Client: The target is an mRNA interferase: MKEFIYRKGDVFLADLGIPHGSEQGGRRPVVIIQNDDGCVYSPTVTMVPMTTAIKKPFQKSHYILRYSDCIRYRSMVEAEQIQTIDKDRIIRRIGHLDPRDISGIEEAMRNHFGFDIPDCIEAP

The starting antibody Fv, numbered sequentially along each chain, is: VH: QVQLRESGPGLVKPSQTLSLTCTVSGDSINGAWDDLNWIRQRPGRGLEWIGYIDHEGITTYNPSLRSRIAISLETAKNQLSLRLSSVSAADTAIYYCARAILIIFEDGAAETITFWGQGTLVTVSS VL: DIQMTQSPSSLSASVGDRVTITCRASHNINYNANWYQQKPGKAPKLLIYAAKNLQSGVPSRFSGSGSRTDFTLTISSLQPEDFAAYYCQQSLSNRYTFGQGTRLEIK

Here is the predicted structure of the unmutated complex.
């Protein structure tokens, strides 16, 4: 069975299954958003799905990804769609985000959850 | 713009190893959205997937053939390779290399075998 | 492994006919079925992806439908260039499988 090493900012192809309600589902790219050491022994991993359905692009909990080798389509993450999924849903590694994209997703998560984090503090 | 070209011997003797290469031109062959496949078609038969290799070098093989298959990727040369050991007449086929790509659409993604080489006939005969 | 069973295995039809080819998966594959066309002496060509989406450059007379286990490829008005073999393929698992194929011949 395949085992991946998961790092924050890694992009994987995952099968999220049949969506319930407004949840994002199906086979799609996902971004790992948990700290690297947190997922070594866990059967699960926490991520945000990517979408090409660019709705409400200026909402502060949304982030438009920069184009790169692993982001070839205009894509957005929605922090409100954060999920913890079983590692069995992970199909393969696609790549790793530019640090600016990781920071942008973290900012979207802060905006969604309402965390009060000063600008001069760097998250690990 | 992406092109794939198979090459190798057209005739292989029984019990030997069939060895093919596929040269990929255009974009890089180690793209994270794609995988590189070998597919064959025996005479009068349908398509049979042999296996693929991803950009990290991780292989997945058809279970019925896996003990005889080795797929490798040499990124510096943009070359995909297939070795099939202990061949017999049943391994006579047209062999294709192909690039599967991930197509993103509104409700998800689909992996599709979109770019195919022209195919090369390999005959296993004494 | 996920098996794909096509029906019919061969079919004779005339230019202008409506043609339907079906494919059944042994497991629920959601929308993860693709359709390919193969003309004699040529490599296969993608027609339909994710059950119903028409690949760029494919004529609109081709359409796909279905979900879960039952999938259909339809040619609404058969043209001379459509006489070929057709294959369905599942892409849910990372061990791709093809249907056995359907030969479409001129009556």

Consultant: All structures and binding outcomes here are computed predictions, not measurements.

Client: Heavy-chain Asp54, in CDR-H2, only grazes target Arg92. Does glutamate in its place make a better or worse binder?

Consultant: A worse one, by prediction. No reliable pose emerges, so contacts cannot explain why.

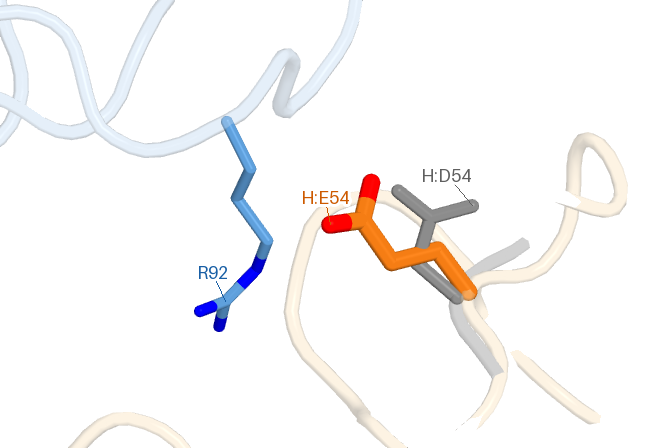
Glutamate replacing heavy-chain Asp54 near target Arg92, overlaid on the earlier pose, with the old side chain gray, the new orange and target residues blue. Throughout, dashed lines are the polar contacts of just the one model drawn; the text follows the consensus of the predictions, so the two can differ.

Client: Light-chain Leu92, in CDR-L3, hydrogen-bonds to target Arg27 through its backbone. Does a candidate with tryptophan there bind more poorly than the running best?

Consultant: No, predicted binding is comparable, so leucine stays. Tryptophan keeps that bond and rests against target Asp15, Gly17 and Gly26, apparently to little benefit.

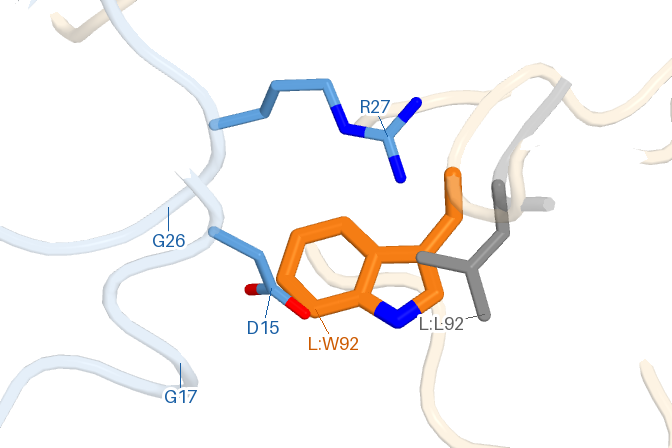
Tryptophan replacing light-chain Leu92, with target Asp15, Gly17, Gly26 and Arg27.

Client: Heavy-chain Ala109, in CDR-H3, bonds backbone to backbone with target Arg27. Does glutamate in its place weaken or strengthen the grip?

Consultant: It greatly weakens the predicted grip. The pose is uncertain, but backbones this close may leave no room for a long, charged side chain.

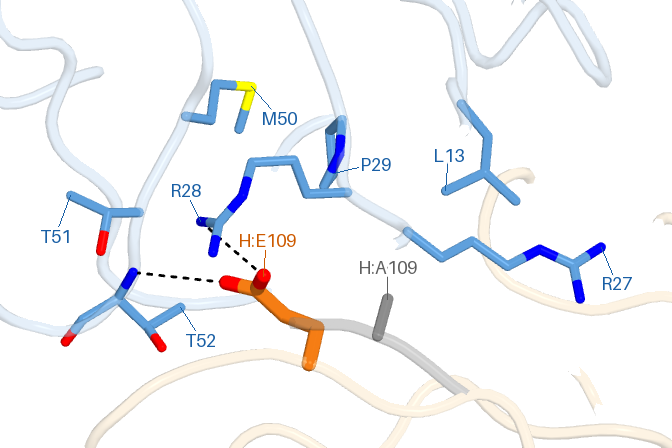
Glutamate replacing heavy-chain Ala109, with target Leu13, Arg27, Arg28 and Pro29.

Client: Is lysine in place of heavy-chain Asp54, at the fringe of target Arg92, predicted to bind more strongly?

Consultant: No, it appears to bind more weakly, with no dependable pose. Repulsion from the arginine is possible, but glutamate also loses, so aspartate's short length may matter.

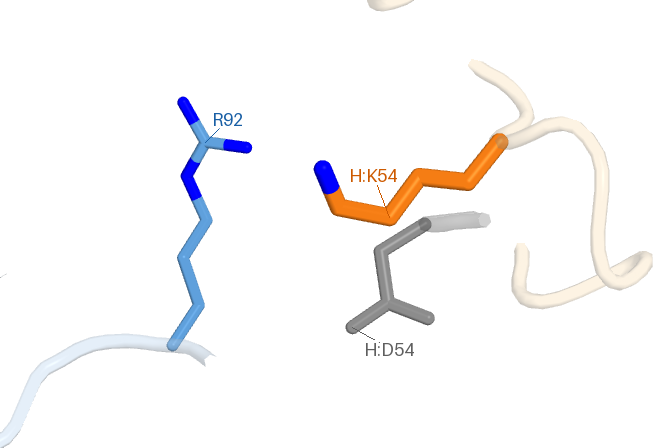
Lysine replacing heavy-chain Asp54, with target Arg92.

Client: Does aspartate in place of heavy-chain Ala109, the backbone partner of target Arg27, affect binding at all?

Consultant: Yes, it weakens predicted binding, and the pose is again uncertain. Neither acid seems to suit this spot, despite the target's nearby arginines.

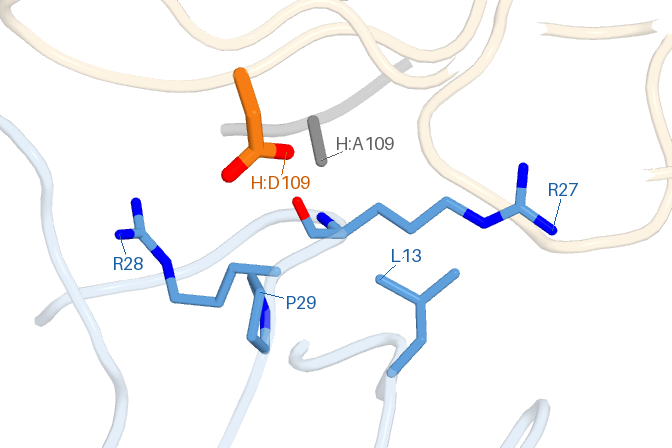
Aspartate replacing heavy-chain Ala109, with target Leu13, Arg27, Arg28 and Pro29.

Client: Heavy-chain Ile104, in CDR-H3, sits against target Pro29, Thr52 and Tyr73. Is the binder better or worse with phenylalanine there?

Consultant: Far better, as modelled, and this becomes the running best. The ring keeps those contacts and reaches target Met50 and Thr51, probably filling a largely nonpolar hollow more completely. Elsewhere, one backbone hydrogen bond forms and two disappear.

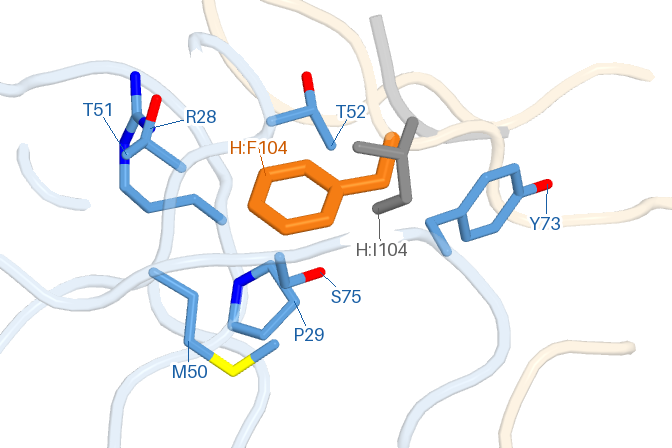
Phenylalanine replacing heavy-chain Ile104, with target Pro29, Met50, Thr51, Thr52 and Tyr73.

Client: With heavy-chain Phe104 covering that patch, does a candidate with aspartate in its place bind more poorly?

Consultant: Yes, that is the prediction. Aspartate hydrogen-bonds to target Thr52 but gives up the ring's packing, and heavy-chain Ala109 loses its bond to target Arg27. A polar contact seems a poor exchange for buried nonpolar surface.

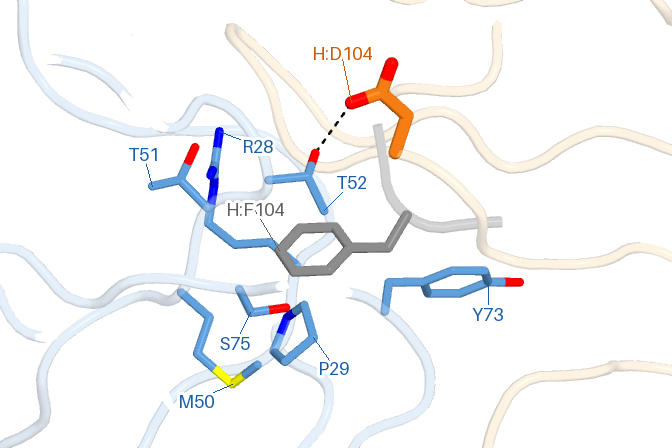
Aspartate replacing heavy-chain Phe104, with target Pro29, Met50, Thr51, Thr52 and Tyr73.

Client: Light-chain Ser93, in CDR-L3, just brushes target Arg27. Does phenylalanine there loosen or tighten the grip?

Consultant: It loosens the computed grip. Its backbone bonds to Arg27, but heavy-chain Asp34 loses a salt bridge to target Arg72, and heavy-chain Leu102 a hydrogen bond to target Tyr73. Those losses may outweigh the gain.

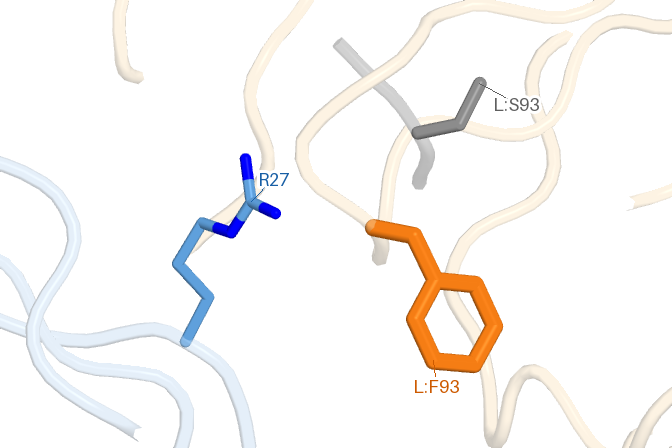
Phenylalanine replacing light-chain Ser93, with target Arg27.

Client: Heavy-chain Glu106, in CDR-H3, touches target Ala53, and its backbone bonds to target Thr52. Is proline there predicted to strengthen binding?

Consultant: Yes, it appears to, and it joins the running best. Proline keeps the Ala53 contact without the Thr52 bond, while light-chain Ser91 regains a backbone bond to target Arg27. Its ring may hold the loop in a favorable shape.

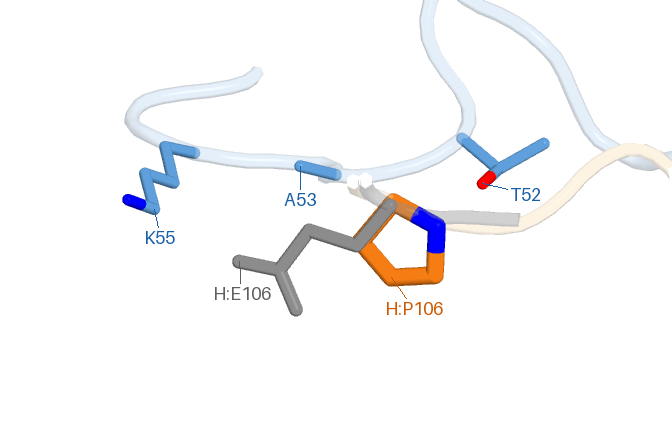
Proline replacing heavy-chain Glu106, with target Thr52, Ala53 and Lys55.

Client: One candidate combines phenylalanine in place of Leu102, leucine in place of Phe104 and arginine in place of Glu111, all in heavy-chain CDR-H3, with phenylalanine in place of light-chain Leu92. Beforehand, Leu102 contacts target Leu13 and Tyr73, Phe104 covers its patch, Glu111 forms salt bridges with target Arg27 and Arg92, and Leu92 skims target Asp15 and Arg27. Does binding change?

Consultant: Yes, predicted binding is far weaker. Heavy-chain Arg111 puts positive charge beside both target arginines, Leu104 misses target Met50 and Thr51, and Phe102 loses the Tyr73 bond, although light-chain Phe92 makes a backbone bond to Arg27. Repulsion and poorer packing are plausible causes, but no substitution can be blamed alone.

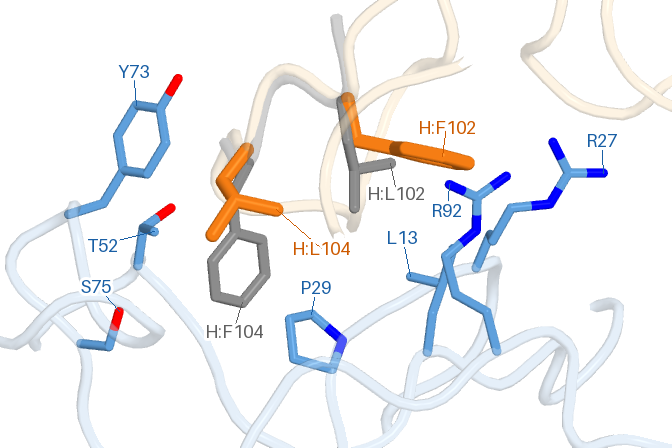
Leucine replacing heavy-chain Phe104 and phenylalanine replacing heavy-chain Leu102, with target Leu13, Pro29, Thr52 and Tyr73.

Client: Heavy-chain Pro106 rests on target Ala53. Does asparagine in its place make a better or worse binder?

Consultant: A far worse one, by prediction. Asparagine hardly reaches Ala53. Despite new contacts elsewhere, heavy-chain Phe104 loses target Met50 and Thr51, and heavy-chain Trp33 loses target Tyr73. A more flexible loop may seat these rings less well.

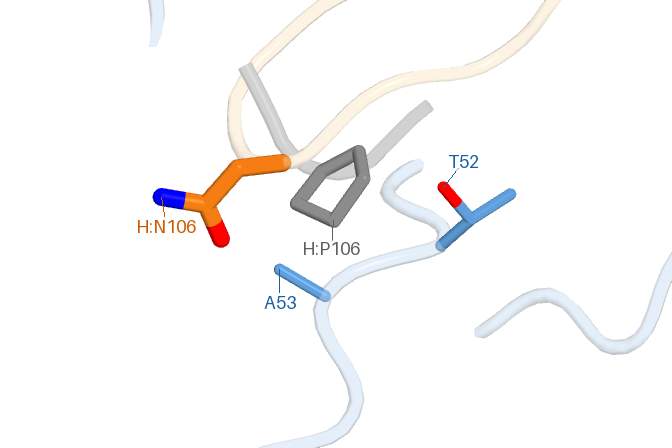
Asparagine replacing heavy-chain Pro106, with target Thr52 and Ala53.

Client: Does valine in place of heavy-chain Pro106, against the same alanine, bind more poorly than the running best?

Consultant: Yes, it is predicted to. Valine keeps that contact and restores the backbone bond to target Thr52, though heavy-chain His55 loses its bond to target Arg93. This suggests proline's rigidity matters more than the local contacts.

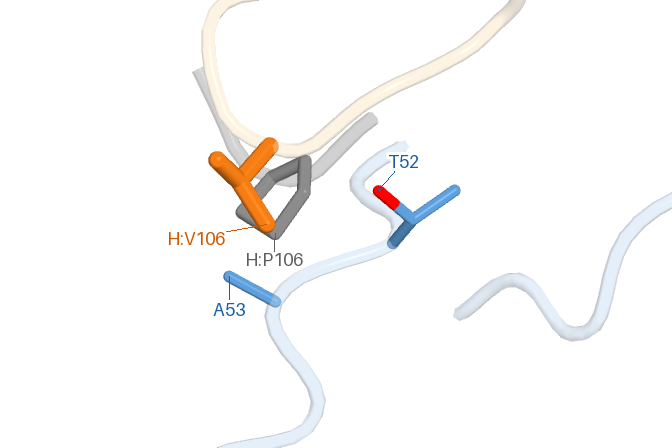
Valine replacing heavy-chain Pro106, with target Thr52 and Ala53.

Client: Does glycine in place of heavy-chain Ala109, whose backbone pairs with target Arg27, weaken or strengthen the grip?

Consultant: Neither; the modelled grip is essentially unchanged, and alanine stays. The backbone bond survives. Given the results with both acids, this position seems to need a small, uncharged residue.

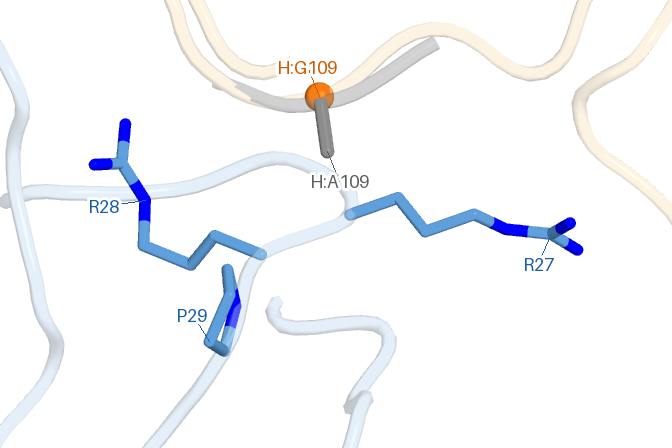
Glycine replacing heavy-chain Ala109, with target Arg27, Arg28 and Pro29.

Client: Heavy-chain Ala32, in CDR-H1, touches target Ile94 and bonds through its backbone to target Arg92. Is glycine there predicted to strengthen binding?

Consultant: Yes, it appears to, and it is carried forward. Glycine keeps the Arg92 bond and trades packing against Ile94 for a hydrogen bond between their backbones. Removing the methyl probably allows a closer approach to that strand, although some contacts elsewhere disappear.

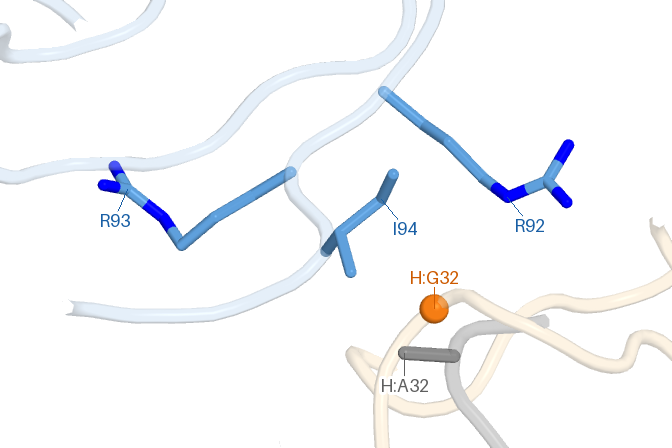
Glycine replacing heavy-chain Ala32, with target Arg92, Arg93 and Ile94.

Client: Heavy-chain Phe105, in CDR-H3, makes a backbone bond to target Thr52. Does leucine in its place do anything?

Consultant: Not really; it is predicted to be neutral, so phenylalanine stays. Leucine makes the same bond, suggesting the backbone does the work here.

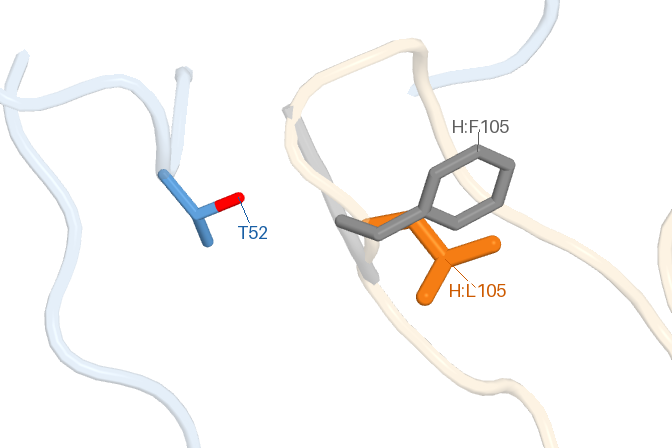
Leucine replacing heavy-chain Phe105, with target Thr52.

Client: Another candidate has asparagine in place of heavy-chain Ile58, aspartate in place of heavy-chain Glu111, and glutamine in place of both light-chain Asn32 and Leu92. Beforehand, Ile58 in CDR-H2 lies against target Lys2, Glu111 pairs with target Arg92, Asn32 in CDR-L1 grazes target Arg27, and Leu92's backbone bonds to Arg27. Better or worse?

Consultant: Better, by prediction, making it the running best. Heavy-chain Asn58 hydrogen-bonds to Lys2, and light-chain Gln92 adds a side-chain bond to Arg27. Heavy-chain Asp111 keeps the salt bridge, while light-chain Gln32 remains peripheral. Heavy-chain Trp33 loses target Pro29, and heavy-chain Asp35 its salt bridge to Arg92. Amides may suit these basic target residues better than hydrocarbons do, but the substitutions' effects cannot be separated.

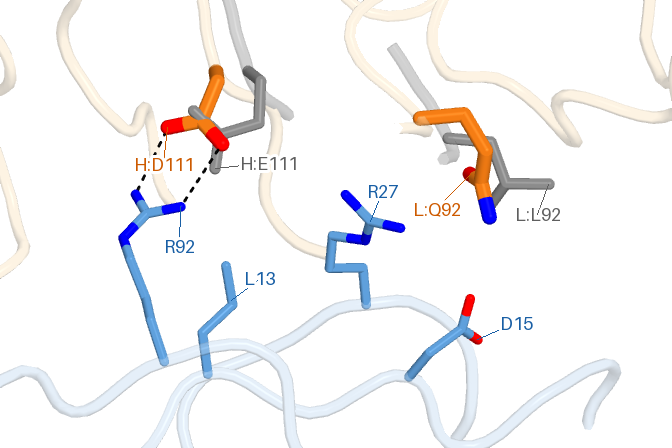
Glutamine replacing light-chain Leu92 and aspartate replacing heavy-chain Glu111, with target Leu13, Asp15, Arg27 and Arg92.

Client: Which design is best overall?

Consultant: That candidate, predicted to bind far better than the start. It carries heavy-chain Gly32, Asn58, Phe104, Pro106 and Asp111, with light-chain Gln32 and Gln92: VH: QVQLRESGPGLVKPSQTLSLTCTVSGDSINGGWDDLNWIRQRPGRGLEWIGYIDHEGNTTYNPSLRSRIAISLETAKNQLSLRLSSVSAADTAIYYCARAILIFFPDGAADTITFWGQGTLVTVSS VL: DIQMTQSPSSLSASVGDRVTITCRASHNINYQANWYQQKPGKAPKLLIYAAKNLQSGVPSRFSGSGSRTDFTLTISSLQPEDFAAYYCQQSQSNRYTFGQGTRLEIK

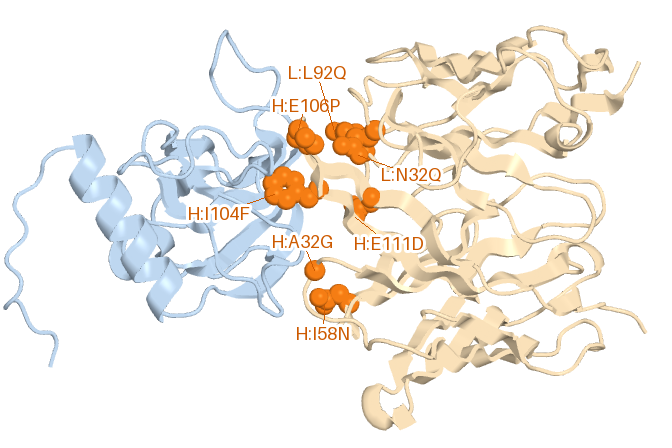
The final complex, with the target pale blue, the binder pale orange and side chains differing from the start as orange spheres.

Client: What does this target want from a binder?

Consultant: The predictions favor aromatic packing supported by close backbone contacts. In the heavy chain, that means phenylalanine at 104 against target Pro29, Met50 to Thr52 and Tyr73, rigid proline at 106, alanine or glycine at 109, and glycine at 32 beside target Ile94. Heavy-chain Trp33, never varied, lies against target Arg72, Tyr73 and Ile94, while heavy-chain Leu102 covers target Leu13.

The favored design meets the target's basic residues with acids and amides: heavy-chain Asp34 at Arg72, Asp111 at Arg92 and Asn58 at Lys2, plus light-chain Gln92 at Arg27. None of these is tested alone.

The predictions disfavor acids at heavy-chain 104 or 109, replacing heavy-chain Pro106, longer charged residues at heavy-chain 54, and phenylalanine at light-chain 93. Positive charge at heavy-chain 111 also looks risky, though that evidence comes only from combined substitutions.